# A minibinder for an L,D-transpeptidase domain

The target is an L,D-TPase catalytic domain-containing protein. The site of interest spans strands carrying Lys65, Phe68, Thr70, Tyr73, Arg80, Tyr85 and Arg114, and loops carrying Val51, Thr52, Arg72, Asp83, Leu91 and His110.

Target sequence: MTKYVNDNKIKSPTSFLLTTDLKAKQTYVFEDNKGTWKELYRWPSTIGAPVTPTITGTFHISGRKPSFGTDRYQVKHATRIKDGYYYHSVLYDPSGVRIIDDRLGEALSHGCIRLAPEHAKWIYDNILDGTTVLIH

Starting binder: GRQEEEDRREARRLARELERMFRRLGDRFPDLYLFFRNVLDDPEISPREKRRMFREIKEDLEHNV

Co-folded model of the target and the binder:
């Protein structure tokens, strides 16, 4: 991923670039280092199943929700990629206290990108709106 | 317009159908249900896009049921 984003001169209006590699089921955080993208983090991710795939292309972060869910479960620290597609946490019970599904590194979801709780929170807290997201 | 009204109607029809399917399936596909609910409840997603996304969700459920 690092070679790809630098060879293609991917732009981001902020100091960060997010990428998600759908084949590897990994989400990367890159930080600008004097005009070169440097890998800061690499996180296992759960992505969309083939029929409801995670969208591909270049997007820009556009808002966030502290949580969303139903009367049966919720996710936390949701950061919007586009439309109904978000980075967010593993699944919690309706109160947001207990984790009920922490599976990562699988193609189990519908299109959102599921991350470990601390990783979803990191994006939520540190990634500014407008930041480029490349999903490949 | 007339087309937008048709898209809204079809999206609502698909949403009701998906609610019945998810109820029957219980908690087997929690991520897919969360995605469906998030799209349904988002006023910024157009009826045409909702219709398309709901059709895709339905197809996924039909292949996995």
């Amino acid at each position: 991923m690092t070679k790809y984003v630098n060879d293609n001169k991917i732009k981001s209006p902020t100091s960060f670039l997010l990428t998600t590699d759908l084949k590897a089921k990994q989400t990367y955080v890159f930080e600008d280092n004097k005009g070169t993208w440097k890998e800061l983090y690499r996180w296992p991710s759960t992505i969309g199943a083939p029929v409801t795939p995670t969208i591909t292309g270049t997007f820009h972060i556009s808002g966030r929700k502290p949580s969303f869910g139903t009367d049966r479960y919720q996710v936390k620290h949701a950061t919007r990629i586009k439309d109904g597609y978000y980075y967010h946490s593993v699944l919690y019970d309706p109160s947001g206290v207990r984790i009920i599904d922490d599976r990562l590194g699988e193609a189990l979801s519908h299109g959102c990108i599921r991350l470990a709780p601390e990783h979803a929170k990191w994006i939520y807290d540190n990634i500014l709106d407008g930041t480029t997201v490349l999903i490949h | 317009g007339r087309q937008e009204e048709e898209d809204r109607r079809e999206a609502r029809r698909l949403a009701r159908e998906l609610e019945r399917m998810f109820r029957r399936l219980g908690d087997r596909f929690p991520d897919l249900y969360l995605f469906f609910r998030n799209v349904l409840d988002d006023p910024e997603i157009s009826p045409r896009e909702k219709r398309r996304m709901f059709r895709e969700i339905k197809e996924d459920l039909e292949h996995n049921v």

Every structure and every effect on binding here comes from computation, not experiment. Each variant changes the best design so far, initially this three-helix, 65-residue binder, which has no reliably modelled position on the target.

## The binder's middle helix

Does changing leucine 34 to asparagine make binding worse? Prediction: yes, worse. Neither version docks convincingly, so contacts cannot say why, though a polar amide is a poor substitute for a hydrophobic side chain.

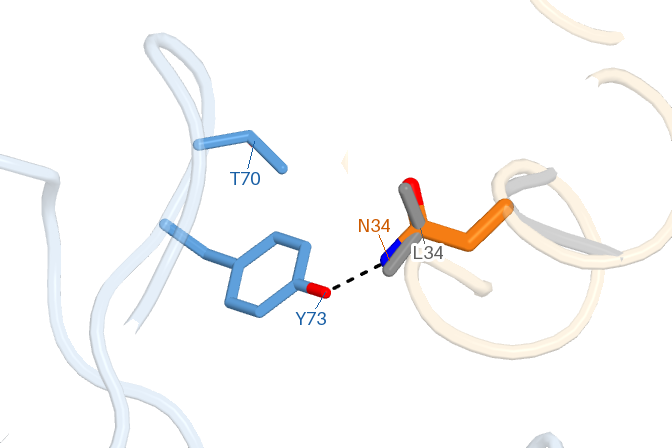
Leucine 34 (gray, old binder overlaid on the new pose) to asparagine (orange), with target Thr70 and Tyr73 (blue). These views use one predicted model apiece and draw its polar contacts as dashes; the text follows the consensus of the predictions, so the two can differ.

How does leucine 32 to alanine alter recognition? Prediction: it is about the same. The alanine rests against target His110 in the model, but with no clear advantage, so leucine stays.

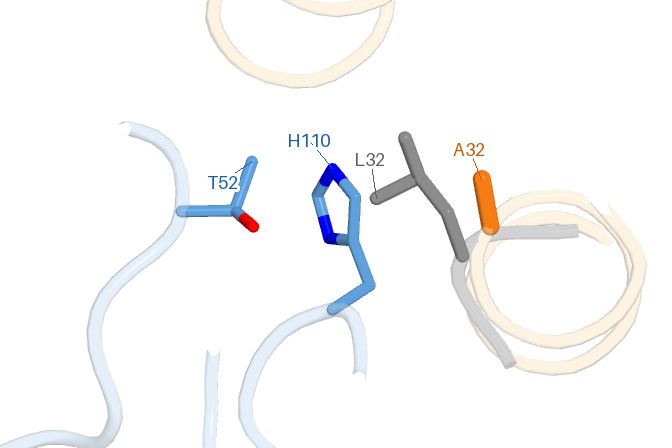
Leucine 32 to alanine, with target Thr52 and His110.

What do aspartate 31 to glutamate and leucine 32 to alanine do together? Prediction: nothing notable. The acid grows longer and its neighbour smaller, and the binder's placement remains uncertain.

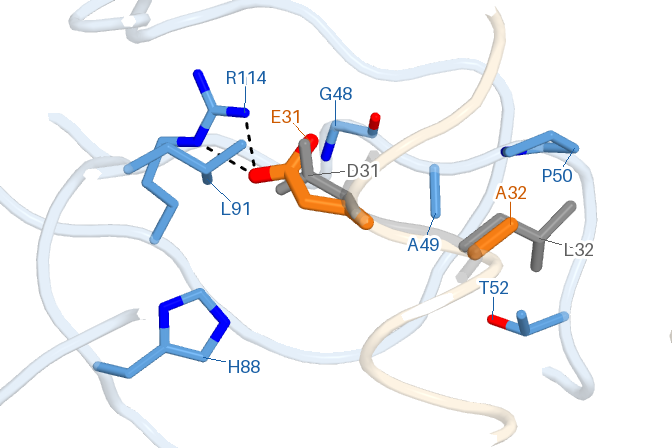
Aspartate 31 to glutamate and leucine 32 to alanine, with target Thr52, Leu91 and Arg114.

Can we work out the effect of leucine 34 to histidine with asparagine 38 to histidine? Prediction: recognition suffers. Two polar rings now sit a helical turn apart, but there are no dependable contacts to interpret.

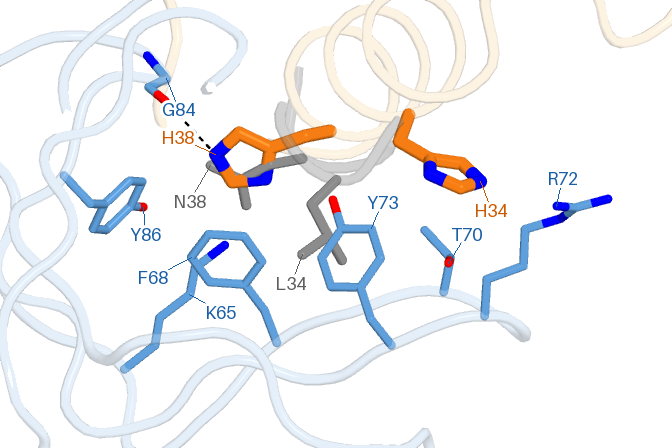
Leucine 34 and asparagine 38 to histidine, with target Lys65, Phe68 and Tyr73.

Is binding worse with aspartate 31 to glutamate, leucine 32 to isoleucine and leucine 34 to lysine? Prediction: yes. Docking stays unresolved, although this is the third setback involving a polar or charged residue at 34.

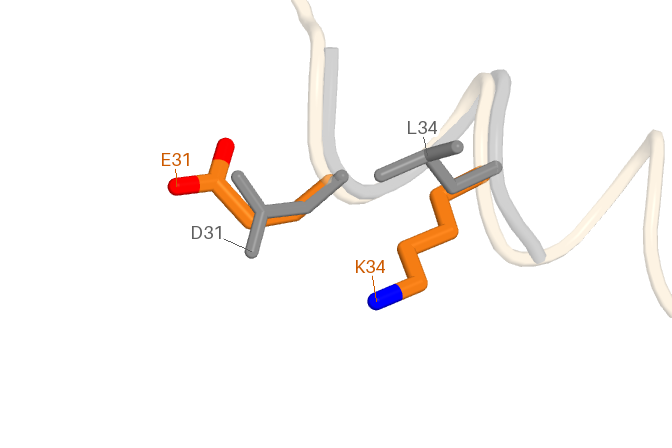
Aspartate 31 to glutamate and leucine 34 to lysine, with the old binder overlaid and no target residue close enough to draw.

How do aspartate 31 to glycine, leucine 34 to isoleucine and phenylalanine 35 to leucine affect recognition? Prediction: it worsens. Keeping 34 hydrophobic is not enough here. Glycine may destabilise the helix, but no trustworthy pose tests that idea.

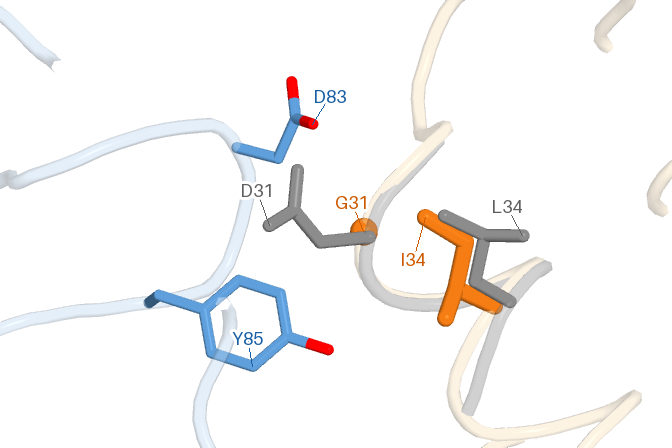
Leucine 34 to isoleucine and aspartate 31 to glycine, with the old binder overlaid, near target Asp83 and Tyr85.

## The middle helix and its neighbours

What happens with aspartate 31 to serine, tyrosine 33 to glycine and, in helix 3, isoleucine 57 to arginine? Prediction: the interaction loosens. Two large side chains give way to glycine and a charge, with no settled interface to reveal which matters.

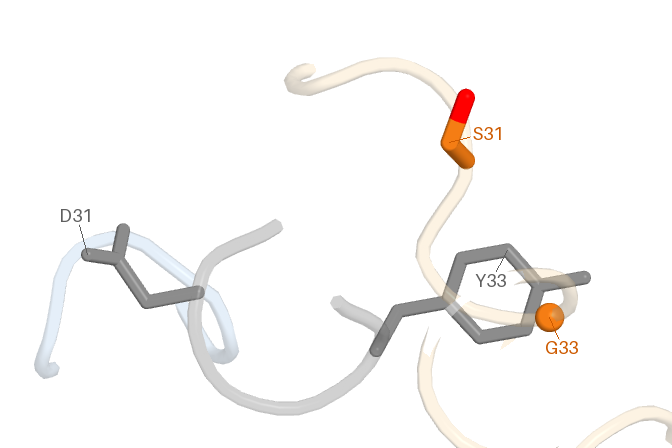
Aspartate 31 to serine and tyrosine 33 to glycine, with the old binder overlaid and no target residue within drawing range.

What might we expect from phenylalanine 35 to leucine, asparagine 38 to histidine and aspartate 60 to glutamate? Prediction: recognition suffers. The first two changes also appeared in earlier setbacks, but neither is tested alone, and placement is still unclear.

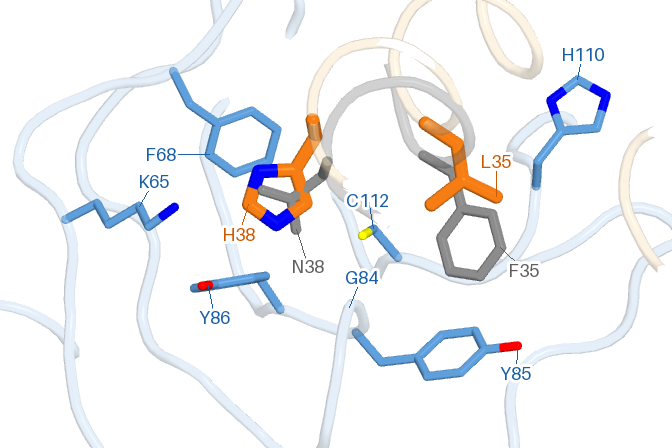
Asparagine 38 to histidine and phenylalanine 35 to leucine, with target Lys65, Tyr85 and His110.

Is a variant with aspartate 31 to glutamine and asparagine 38 to glutamine worse at binding? Prediction: yes. Both side chains lengthen and one loses its charge, but no reliable contacts explain the result.

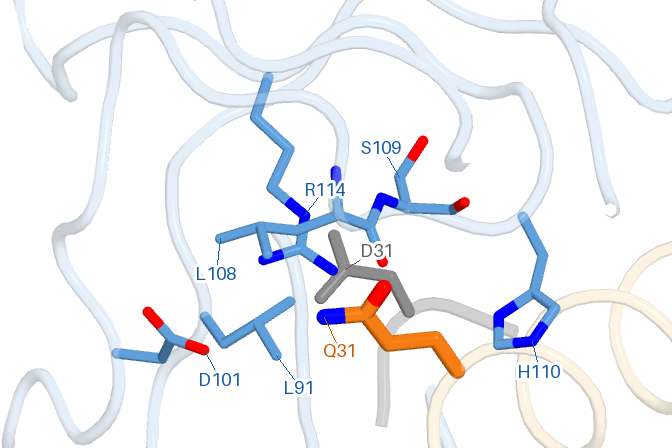
Aspartate 31 to glutamine, with target Ser109, His110 and Arg114.

How does recognition respond to leucine 32 to isoleucine with asparagine 38 to aspartate? Prediction: it worsens. Aspartate keeps asparagine's shape but loses its hydrogen-bond donor; without a credible pose, the cause remains open.

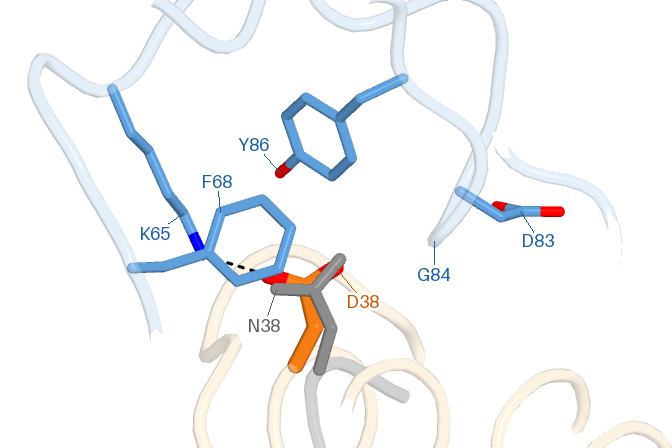
Asparagine 38 to aspartate, with target Lys65, Phe68 and Asp83.

What do phenylalanine 22 to tyrosine, in helix 1, and leucine 32 to phenylalanine do to the interaction? Prediction: little changes. Tyr22 only grazes target residues 70 to 73, while Phe32 lies against target Thr52, Ser109 and His110. These contacts bring no clear gain, so the starting design remains the best so far.

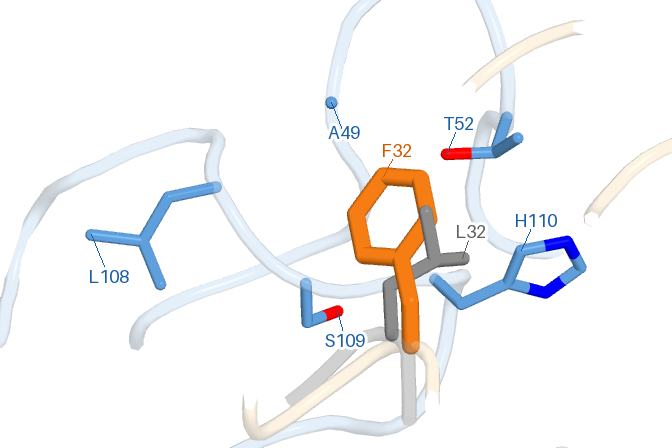
Leucine 32 to phenylalanine, with target Thr52, Ser109 and His110.

Can we anticipate the effect of arginine 37 to glutamine with isoleucine 57 to valine? Prediction: recognition improves. The binder now has a defined position, with Gln37 against target Thr70 and Val57 against target His110. Shorter side chains may let the helices settle closer, though we cannot separate their contributions. Both are carried forward.

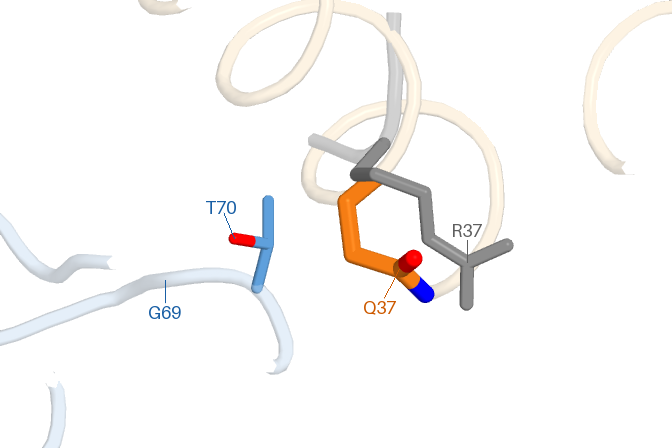
Arginine 37 to glutamine, with target Gly69 and Thr70.

On this background, is leucine 32 to alanine worse for binding? Prediction: no, it is better, and we keep it. Leucine pressed against target His110, which alanine only brushes. Meanwhile binder Asp60 gains packing on His110, and binder Asp42 forms a salt bridge with target Arg80. Less bulk may allow the binder to reseat. The same change was neutral earlier, so its value appears to depend on context.

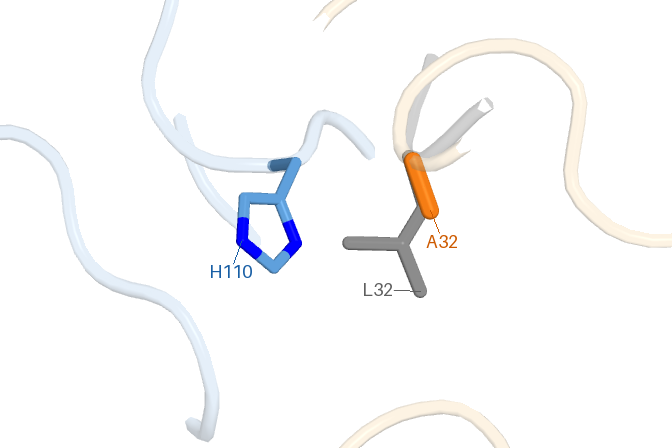
Leucine 32 to alanine, with target His110.

## The binder's loops and helical faces

How do aspartate 27 to glycine and glutamate 44 to glutamine, both in loops, alter recognition? Prediction: it becomes far worse. Asp27 packed against target Arg72 and paired with its charge; glycine hardly reaches Arg72 or Tyr73. Glu44's salt bridge to target Arg80 becomes a hydrogen bond. Backbone hydrogen bonds linking binder Phe22 and Arg23 to Arg72, and binder Gly26 to Tyr73, also vanish. Losing two charge pairs at once plausibly accounts for much of the drop.

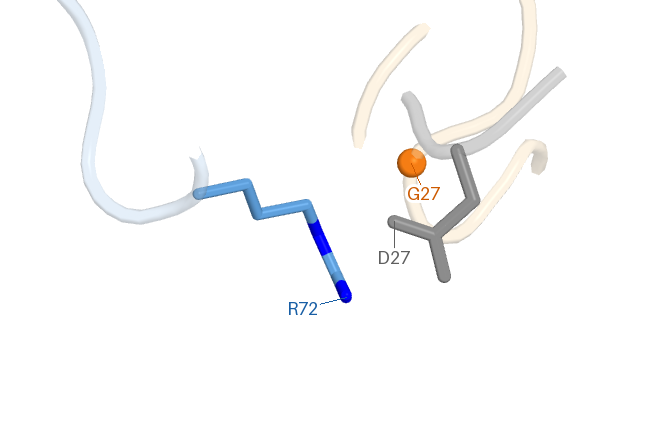
Aspartate 27 to glycine, with target Arg72.

What do leucine 34 to valine, methionine 53 to lysine and valine 57 to phenylalanine do? Prediction: the interaction loosens greatly, and the defined pose is lost. Leu34 had nestled among target Phe68, Gly69, Tyr73 and Leu91, a largely hydrophobic patch that valine may underfill. Met53 lay against target Asp83, and Val57 against His110, where a ring could crowd. Any of the three could be responsible.

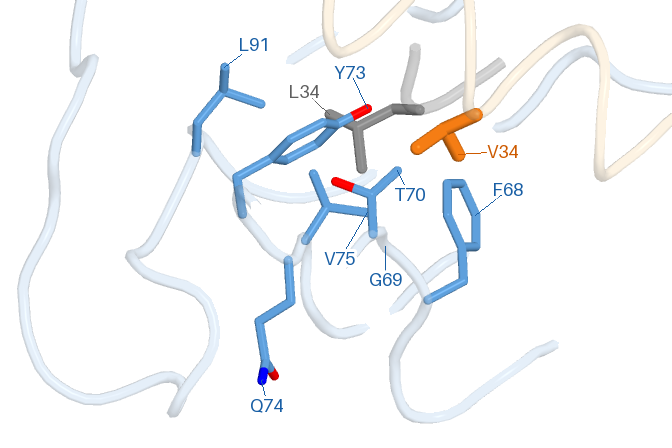
Leucine 34 to valine, with target Phe68, Tyr73 and Leu91.

What should we make of phenylalanine 22 to glycine, tyrosine 33 to glutamine and asparagine 38 to isoleucine? Prediction: recognition suffers badly, and docking becomes uncertain. Phe22 had a backbone hydrogen bond to target Arg72. Tyr33 packed on target Thr70 and Arg72 and hydrogen-bonded to Asp71. Asn38 lay on target Phe68 and hydrogen-bonded to Lys65, which isoleucine's side chain cannot do. Glycine may also weaken helix 1, so the blame cannot be assigned.

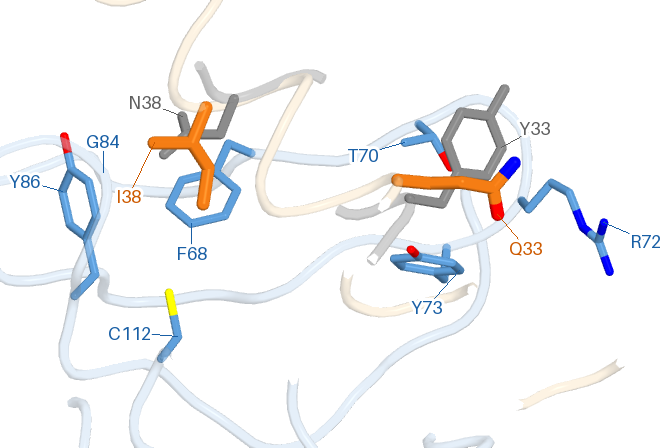
Asparagine 38 to isoleucine and tyrosine 33 to glutamine, with target Phe68, Thr70 and Arg72.

## Helix 3 and the rest of the binding face

Is binding worse with alanine 32 to leucine, glutamine 37 to asparagine and aspartate 60 to glutamate? Prediction: yes. Leu32 restores packing on target His110. Asn37 keeps the contact with target Thr70 and adds a hydrogen bond to Gly69's backbone. Glu60 keeps aspartate's hydrogen bond to His110 and adds one to target Thr52, but no longer packs on His110. Extra hydrogen bonds do not ensure a better fit, and undoing the helpful alanine may contribute.

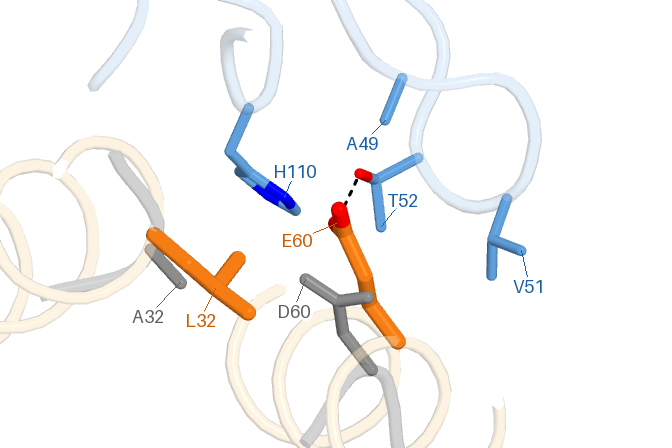
Aspartate 60 to glutamate and alanine 32 to leucine, with target Thr52 and His110.

How do aspartate 60 to phenylalanine and valine 65 to alanine alter recognition? Prediction: it improves, and both are kept. The ring gives up aspartate's hydrogen bond to target His110 but covers Val51 as well as Thr52 and His110. Binder Ala32 and Glu56 now pack on His110, with Glu56 supplying a hydrogen bond. The backbone bonds from binder residues 22, 23 and 26 disappear, suggesting they are dispensable. Residue 65 has no lasting target contact either way, so phenylalanine is the likelier cause, though it is not tested alone.

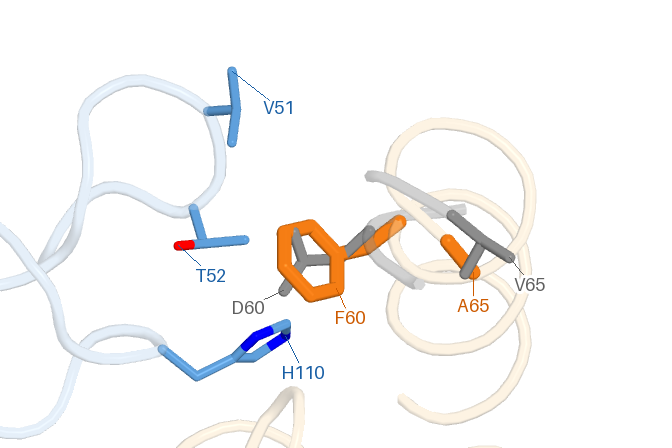
Aspartate 60 to phenylalanine and valine 65 to alanine, with target Val51, Thr52 and His110.

What do alanine 11 to valine, tyrosine 33 to histidine and glutamate 49 to valine do to the interaction? Prediction: it tightens, and all three are kept. Glu49 sat near the like charge of target Asp83; valine just skims it, probably relieving repulsion. His33 retains tyrosine's contact with target Thr70 but not Tyr73, and residue 11 makes no steady target contact. Binder Asp27 gains packing on target Arg72 and binder Met53 on target Tyr85, while Glu56 stops packing on His110. No change can be credited alone.

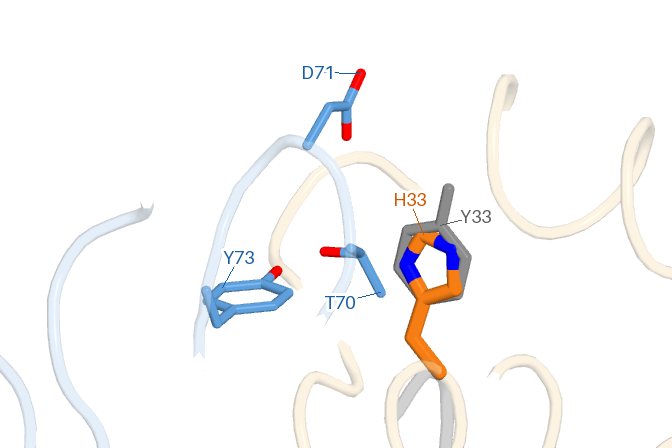
Tyrosine 33 to histidine, with target Thr70, Asp71 and Tyr73.

## What the target asks of a binder

This last variant is the best overall, with a confidently modelled interface and far better predicted binding than the start. It carries Val11, Ala32, His33, Gln37, Val49, Val57, Phe60 and Ala65.

Final binder: GRQEEEDRREVRRLARELERMFRRLGDRFPDAHLFFQNVLDDPEISPRVKRRMFREVKEFLEHNA

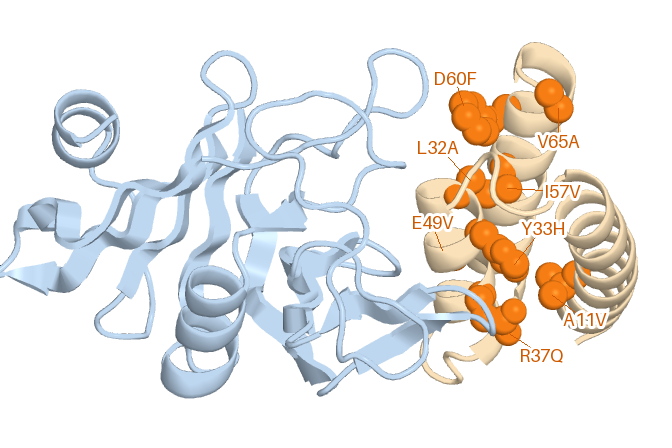
The final complex, with the target pale blue, the binder pale orange and side chains that differ from the start as orange spheres.

The predictions favor a hydrophobic centre: binder Leu34 against target Phe68, Tyr73 and Leu91, Pro30 beside it, and Phe35 against target Gly84, Tyr85 and His110. Around His110, they favor a small residue at binder position 32, a compact hydrophobe at 57 and an aromatic ring at 60 that reaches target Val51 and Thr52.

At the edges, they favor acids facing arginines: binder Asp27 with target Arg72, Asp31 with Arg114, and Asp42 and Glu44 with Arg80. Polar binder residues His33 and Gln37 suit target Thr70, and Asn38 suits Lys65. Near target Asp83, the binder presents uncharged Ile45, Val49 and Met53.

The predictions argue against polar replacements for Leu34, restoring leucine at 32, removing the acids at 27 and 44 together, and placing an acid beside target Asp83. Most of these preferences rest on combined changes, so they are firmer as a pattern than as rules for single residues.